# Antibody Fv against a Desulfobacteraceae nucleotidyltransferase

The binder covers a surface of this nucleotidyltransferase, from unclassified Desulfobacteraceae, made up of a leucine-rich helix, a strand bearing aromatic side chains, a lysine-bearing stretch and nearby loops. Nothing here was measured: the structures are predictions, and every binding outcome is inferred from them.

Target sequence: MKRFLQKNREKILQLAYKHGASDVRVFDNPNPDHQNQIGFLVNLDQGRTLLDQGGLLMDLQELLNCEVYVFTEKGLKDDYRKRILKQAVVL

Starting Fv: VH: QVQLQESGPGLVKPSETLSLTCTVSGGSISGGNYNWGWIRQPPGKGLEWIGSINPRGTTLYNPSLKSRVTISVDTSKNQFSLKMNSMTAADTAVYYCAREDEYYDDDDGLEYLGFFAYWGQGTLVTVSS VL: QSALTQPPSVSGAPGQRVAISCTGSSANIGFGMNVHWYQQLPRTAPKLLIYGDNKRPSGVPDRFSGSQSGTSASLVITGLQPEDEADYFCQSLDVRTNTQVFGTGTKVTVL

The predicted pose of the binder on its target:
């Protein structure tokens, strides 16, 4: 997982920049009922919307050829926020 | 207050393309952090999200419809549009346009996204030979 | 595409309490995604009733309330009124595609 992401780090950051996303962090298996997924936690620039978040998700799925999730801190709540923030590491 | 109004043909022949326009008044498409969506409802049935567009032209579509749907925005006319190819009888529905909102709650520090705060009145599109 | 599951109908007498369930999966409600609710009166467009699981827009009476737990959400109407006779839809986000999913709809009948 980590080596695969590091190999693609610059491309991932370029896609994030394209969609107005910054402060990219990663975490494994965002959905506990599913396996082999990659989660991304990002900060969206002012004026960006849920569609920019979804556009980044689609571009990252194409780049990485795996199931991808994209979240913001403000969009996470309850135990999911706590769990994801504890696990997430800077890309 | 923001108002939305659908316009377009009420009758479409099978295999042809539906083209609808939503005109926004009382507010600007480019003036905020809103998304603009199309939702349909077959007569007597439930709601189905078709897709949404933001003022920058970024789109997301319902995966089941993605191959035949295009949503576009014309900010100079304060309008956004739906094109849906290869129409069949199953596509007969009332088509709504709507504004998709977000809300940041200072009390809990959370952002609530993806709810449709304002809707047009809907336009019936019948697919019939 | 997976819709959120709702009972087709519920009914109650005026003044009674009715509850409408909305059942999703780990890819939406079960992942902690917010649930929104819409009221659709006969021959009208849907109207936002509840957003963010339990928040009421201005003008929505406090007899409407929402909650979420696990993979399910619930809309509760207390003090049922004749004008509450309508179709009700839940909605949430599918985290796998970042796309919108509506519930199957529930008709509330006031007896």
């Amino acid at each position: 997982m980590k080596r695969f992401l590091q190999k693609n780090r610059e491309k991932i950051l370029q896609l994030a920049y394209k969609h107005g996303a910054s402060d990219v962090r990663v975490f494994d298996n965002p959905n506990p009922d599913h396996q082999n997924q990659i989660g991304f936690l990002v900060n969206l620039d002012q004026g960006r919307t849920l569609l920019d978040q979804g556009g980044l998700l689609m571009d990252l799925q194409e780049l990485l050829n795996c199931e991808v999730y994209v979240f913001t801190e403000k969009g996470l709540k309850d135990d999911y926020r706590k769990r994801i923030l504890k696990q997430a590491v800077v890309l | 207050q923001v108002q939305l109004q659908e316009s377009g043909p009420g009758l479409v022949k099978p295999s042809e393309t539906l083209s609808l326009t939503c005109t926004v008044s009382g507010g600007s498409i480019s003036g905020g952090n809103y998304n603009w969506g199309w939702i349909r409802q077959p007569p007597g049935k439930g709601l189905e999200w078709i897709g949404s567009i933001n003022p920058r032209g970024t789109t997301l579509y319902n995966p089941s419809l993605k191959s035949r749907v295009t949503i576009s925005v014309d900010t100079s006319k304060n309008q956004f549009s739906l094109k849906m190819n290869s129409m069949t009888a199953a596509d007969t529905a009332v088509y709504y346009c709507a504004r998709e909102d977000e809300y940041y709650d200072d009390d809990d520090g959370l952002e609530y996204l993806g709810f449709f705060a304002y809707w047009g009145q809907g336009t019936l599109v019948t697919v019939s030979s | 595409q997976s819709a959120l599951t709702q009972p087709p109908s519920v009914s109650g007498a005026p003044g009674q309490r009715v509850a409408i369930s909305c059942t999703g999966s780990s890819a939406n409600i079960g992942f902690g995604m917010n649930v929104h609710w819409y009221q659709q009166l006969p021959r009208t467009a849907p109207k936002l009733l509840i957003y963010g699981d339990n928040k009421r827009p201005s003008g929505v009476p406090d007899r409407f309330s929402g909650s979420q737990s696990g993979t399910s959400a619930s809309l509760v109407i207390t003090g049922l009124q004749p004008e509450d006779e309508a179709d009700y839809f839940c909605q949430s986000l599918d985290v796998r595609t970042n796309t919108q999913v509506f519930g199957t709809g529930t008709k509330v009948t006031v007896l």

Binder residues are marked HC (heavy chain) or LC (light chain), and unmarked residues belong to the target. Numbering is sequential along each chain. Each design is made from and compared with the incumbent, the best design so far, beginning with the starting Fv.

1. HC G114D + LC R96S. HC G114 in CDR-H3 grazes L50, and LC R96 in CDR-L3 lies against H34 and Y69. The pair is computed to be unfavorable. The aspartate meets L50, the serine keeps only Y69, and HC E111 loses its backbone hydrogen bond with K74. A charge beside a leucine may disturb CDR-H3, though the shorter serine could also contribute.

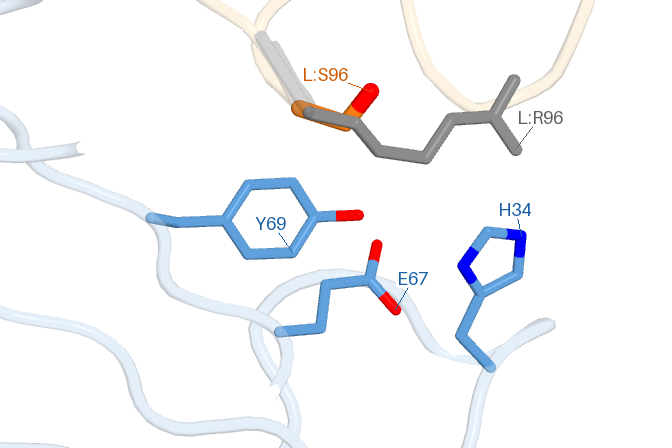
LC R96S beside H34, E67 and Y69, with the old side chain gray, the new one orange and target residues blue. Each close-up shows one of several predicted models, with close polar atoms joined by dashes; the text counts only contacts that most of the models share.

2. HC T58S + LC N34D. HC T58 in CDR-H2 rests on L51, while LC N34 in CDR-L1 hardly reaches K77. The computed effect is neutral, so the incumbent stays. The serine trades L51 packing for a hydrogen bond to D52, perhaps an even exchange, and the aspartate forms no salt bridge with K77.

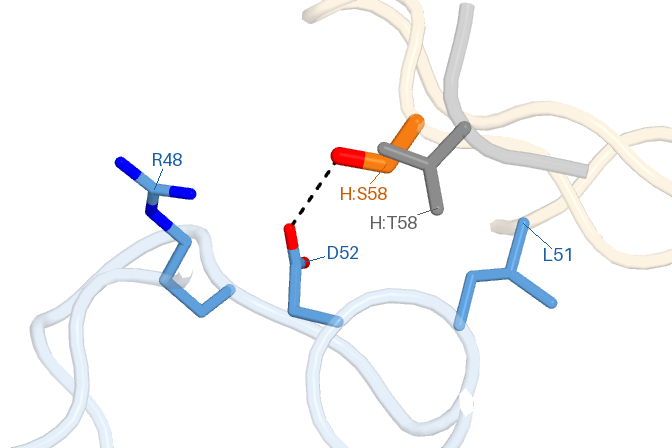
HC T58S with R48, L51 and D52.

3. HC G109D + LC N34S. HC G109 in CDR-H3 only brushes K74, as LC N34 does K77. This design is computed to be favorable and becomes the incumbent. HC D109 makes a salt bridge and a backbone hydrogen bond with R81, and HC L110 now meets L76. LC S34 stays marginal, so an acid facing this basic patch is the likelier explanation, although the mutations are not separated.

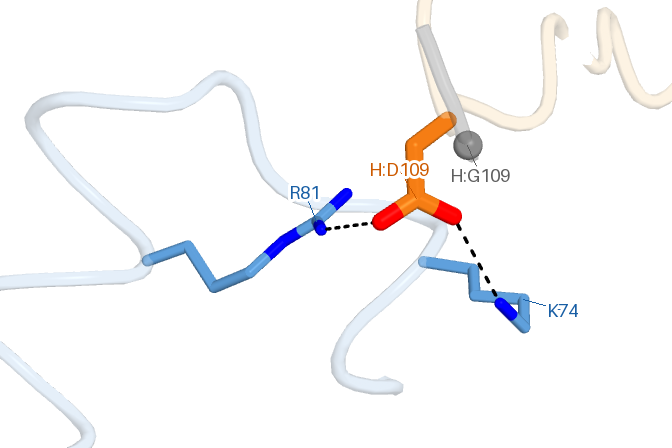
HC G109D with K74 and R81.

4. HC D109V + LC S34N. HC D109 pairs with R81, and LC S34 skims K77. The change is computed to be unfavorable. Valine finds no stable partner, and the contacts of HC L110 with L76, HC L113 with L50 and LC G30 with Y80 disappear. Since the restored asparagine is still peripheral, losing the charge pair probably matters more.

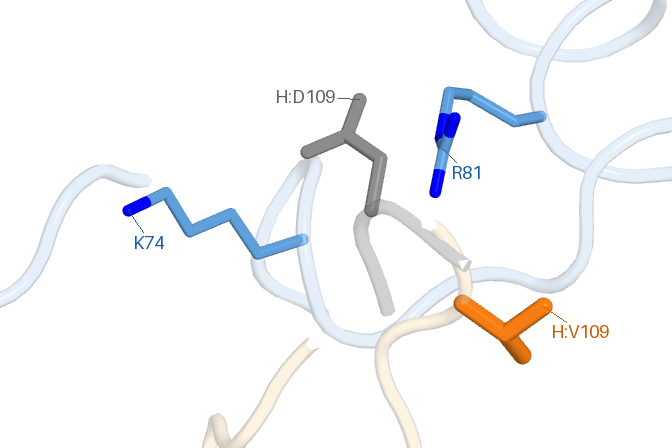
HC D109V with K74 and R81.

5. HC S52K + LC S26T. HC S52 in CDR-H2 sits against L51, and LC S26 in CDR-L1 hydrogen-bonds to D33. The outcome is computed to be strongly unfavorable. The Fv cannot be placed reliably, so its new contacts are unknown. A long, charged lysine may not fit against L51, but the threonine cannot be cleared.

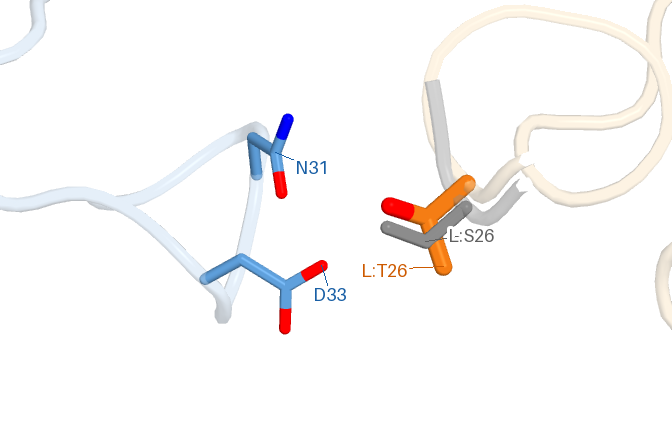
LC S26T near N31 and D33, with the variant laid onto the earlier design's pose.

6. HC G114A + LC R96K. HC G114 lies at the edge of L50, and LC R96 rests on Y69. Together they are computed to be strongly unfavorable. The alanine still only grazes L50, and the lysine touches E67 and Y69. HC D109 loses its backbone hydrogen bond to R81, and HC L110 leaves L76 and K77, suggesting that CDR-H3 may need glycine's flexibility to keep its shape.

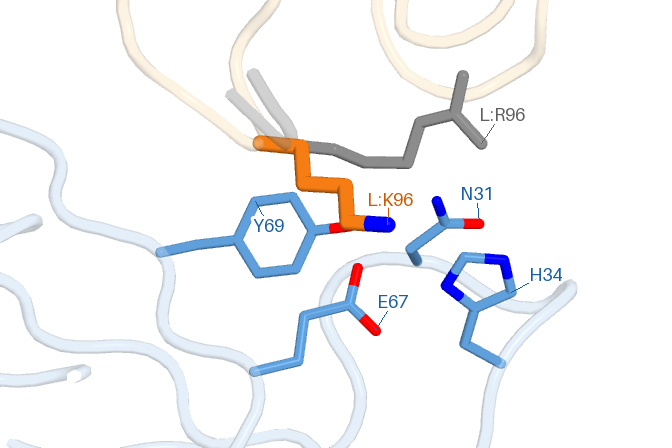
LC R96K with N31, H34, E67 and Y69.

7. HC L110V + LC G32D. HC L110 in CDR-H3 covers L76 and K77, while LC G32 in CDR-L1 scarcely touches K77 and Y80. The result is computed to be neutral, and neither mutation is kept. The aspartate gains a salt bridge with K77, but the shorter valine gives up L76 and LC G30 loses its hydrogen bond to Y80. These changes plausibly cancel.

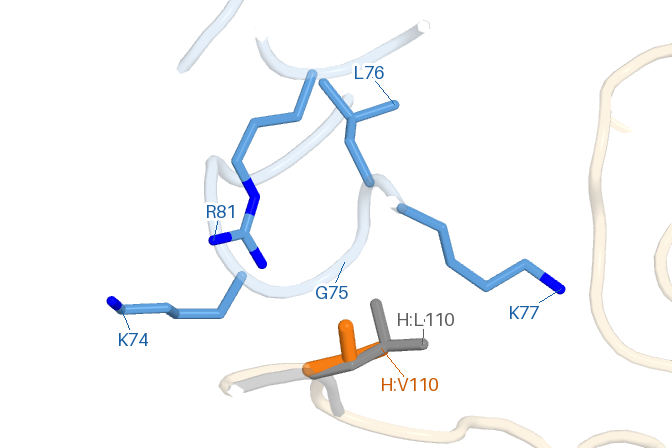
HC L110V with K74, G75, L76, K77 and R81.

8. HC N54W + LC D53Y. HC N54 in CDR-H2 touches L51 and hydrogen-bonds to D52, and LC D53 in CDR-L2 forms a salt bridge with K77. This combination is computed to be highly unfavorable. No trustworthy binding geometry emerges. Crowding by tryptophan, loss of the salt bridge or both could be responsible.

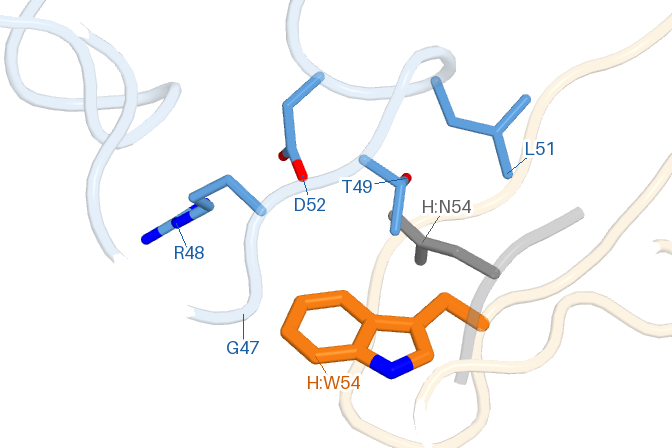
HC N54W with G47, R48, T49, L51 and D52.

9. HC E102I + LC G32Y. HC E102 in CDR-H3 lies against T49 and L50 and hydrogen-bonds to the L50 backbone, while LC G32 is barely in contact with K77 and Y80. The design is computed to be strongly unfavorable. Isoleucine retains only T49. The tyrosine hydrogen-bonds to Q53 and T72 and meets F71, G75 and L76, but contacts with M58, K74 and R81 are lost elsewhere. The ring may displace the Fv just as a polar anchor is removed.

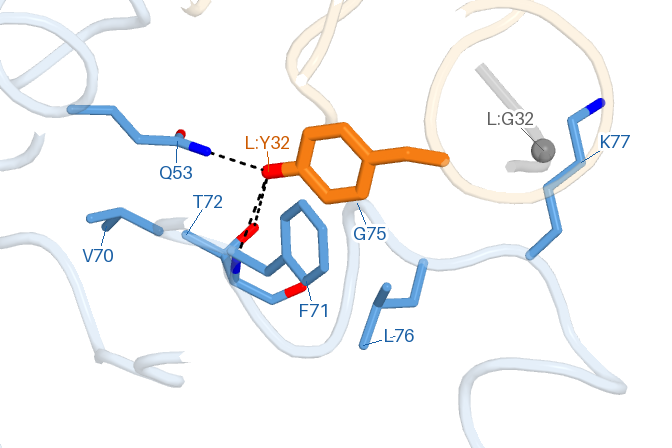
LC G32Y among Q53, F71, T72, G75 and L76, with the old binder laid onto the new pose.

10. HC L113D. This CDR-H3 leucine packs against L50. Replacing it is computed to be strongly unfavorable, and the complex has no dependable pose. In this background, the likely cost is exchanging a hydrophobic contact for a charge that L50 cannot pair with.

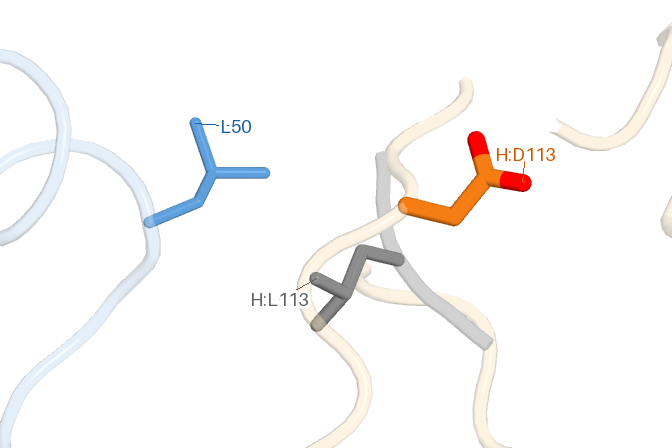
HC L113D with L50.

11. HC Y104K + LC R96S. HC Y104 in CDR-H3 leans on K74, and LC R96 on Y69. The mutations are computed to be unfavorable. The serine keeps Y69, but the lysine has no lasting contact, perhaps because K74 repels it. The serine also appears in design 1, so it may share the blame.

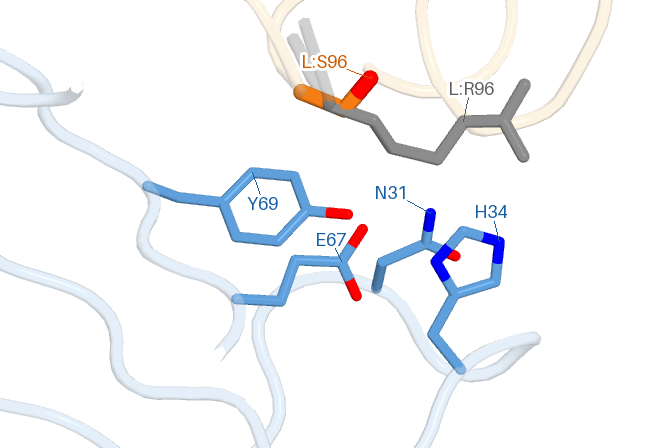
LC R96S with N31, H34, E67 and Y69.

12. HC L60M + LC S26R. HC L60 in CDR-H2 spans L51, G54 and M58 on the helix, and LC S26 hydrogen-bonds to D33. The pair is computed to be highly unfavorable. With the pose uncertain, contacts cannot explain the result. As in design 5, LC S26 is replaced, but again alongside a residue facing L51.

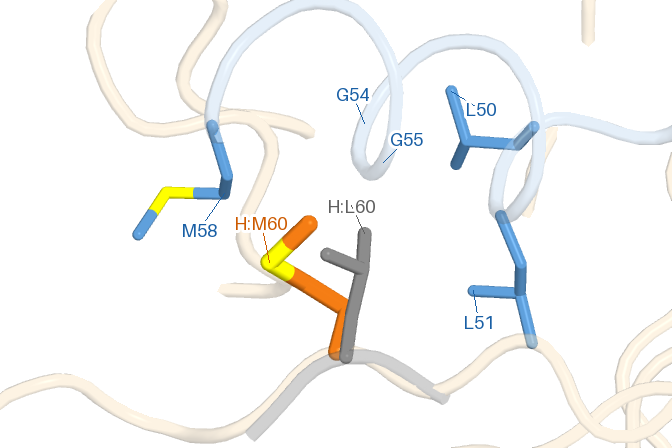
HC L60M with L50, L51, G54, G55 and M58.

13. LC N98F. This CDR-L3 asparagine touches G54 in the incumbent. The mutation is computed to be favorable and is carried forward. The ring spreads across L50, Q53, G54 and L57, although HC L60 loses M58. Lacking a side chain, G54 probably leaves a hollow between the leucines that phenylalanine fills better than a small amide.

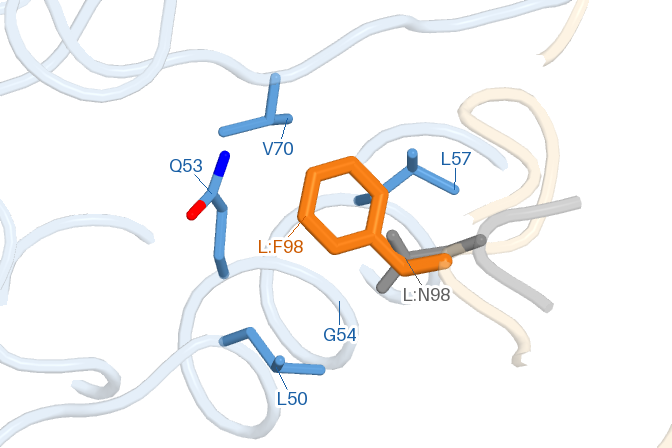
LC N98F with L50, Q53, G54, L57 and V70.

14. HC N54H + HC L110H. HC N54 rests on L51, and HC L110 on L76 and K77. The pair is computed to be favorable, giving a new incumbent. HC H54 only skirts G47, T49 and L51, whereas HC H110 packs against G75, L76 and K77 and hydrogen-bonds to the backbone of K74 and L76. A polar ring that satisfies exposed backbone is a plausible source of the gain, though neither histidine is tested alone.

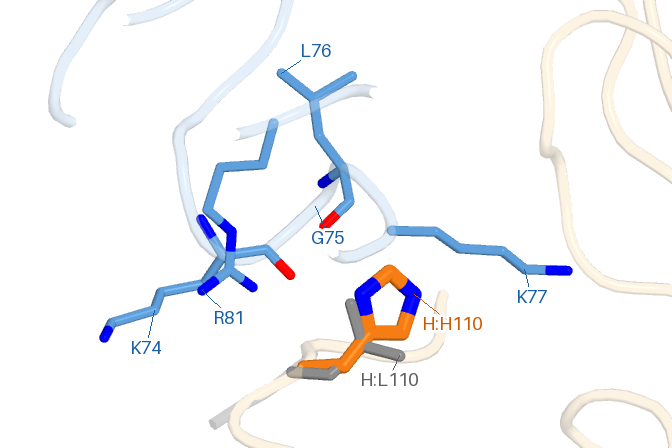
HC L110H with K74, G75, L76, K77 and R81.

15. HC N35R + HC E102Y. HC N35 in CDR-H1 hydrogen-bonds to T49 and touches L51, while HC E102 meets T49 and bonds to the L50 backbone. This design is computed to be unfavorable. The arginine keeps the packing without the hydrogen bond, and the tyrosine makes no persistent contact. The start of the helix seems to need precisely placed polar partners.

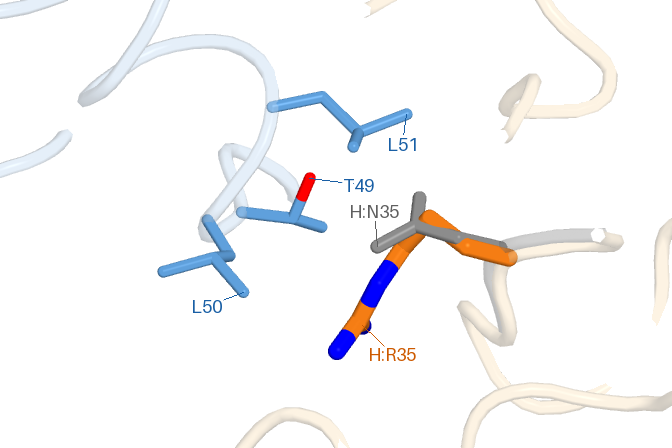
HC N35R with T49, L50 and L51.

16. LC R96K. The arginine now hydrogen-bonds to H34 and packs against H34 and Y69. The swap is computed to be neutral and is not adopted. Lysine keeps the packing and replaces the hydrogen bond with a salt bridge to E67. This points to HC G114A as the trouble in design 6, although the background differs.

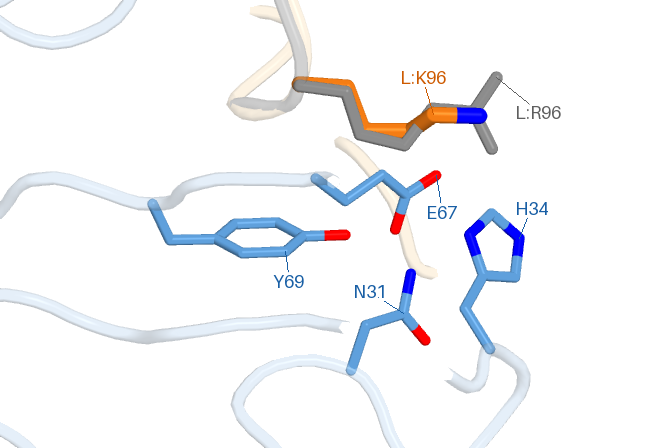
LC R96K with N31, H34, E67 and Y69.

17. HC L113D + LC R96K. HC L113 contacts L50, and LC R96 contacts H34 and Y69. The pair is computed to be neutral, leaving the incumbent in place. The aspartate stays against L50, and the lysine again pairs with E67. The contacts do not explain the contrast with design 10, but the mutations gained since then, or the lysine, may make the leucine dispensable.

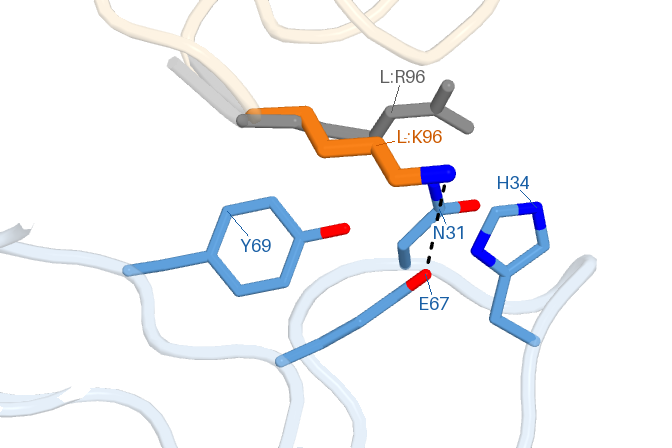
LC R96K alongside N31, H34, E67 and Y69.

The best overall is design 14, which carries HC N54H + HC G109D + HC L110H + LC N34S + LC N98F. It is computed to be far more favorable than the starting Fv, and its interface is predicted with confidence.

Final Fv: VH: QVQLQESGPGLVKPSETLSLTCTVSGGSISGGNYNWGWIRQPPGKGLEWIGSIHPRGTTLYNPSLKSRVTISVDTSKNQFSLKMNSMTAADTAVYYCAREDEYYDDDDDHEYLGFFAYWGQGTLVTVSS VL: QSALTQPPSVSGAPGQRVAISCTGSSANIGFGMSVHWYQQLPRTAPKLLIYGDNKRPSGVPDRFSGSQSGTSASLVITGLQPEDEADYFCQSLDVRTFTQVFGTGTKVTVL

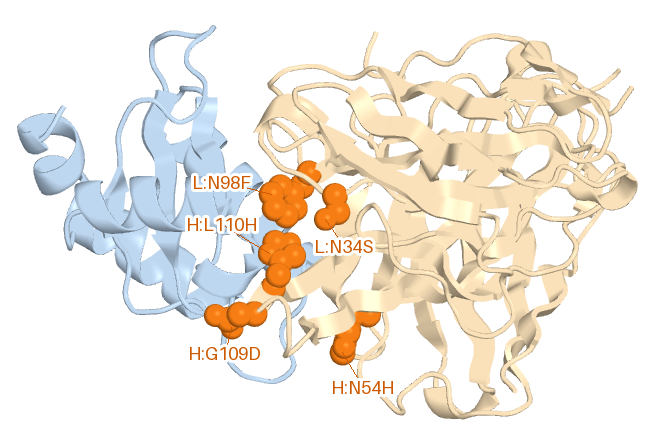
The whole final complex, with the target pale blue, the binder pale orange and side chains that differ from the start as orange spheres.

The predictions favor hydrophobic cover on the target's helix: an aromatic ring at LC 98 over L50, G54 and L57, with HC L60 against L51. At T49 and the L50 backbone, they favor keeping the hydrogen-bonding HC N35 and HC E102. Along the basic stretch from K74 to R81, the preferred set is an acid at HC 109, a polar ring at HC 110, tyrosine at HC 104 and aspartate at LC 53. LC F31, LC M33 and LC V95 cover the aromatic strand in the final model, though none is varied, and LC 96 accepts arginine or lysine.

The predictions argue against replacing HC G114 or LC S26, placing lysine opposite K74, or putting very bulky side chains at HC 52, HC 54 or LC 32, though all of these cautions rest on paired mutations. Aspartate at HC 113 is a risk that depends on the rest of the interface.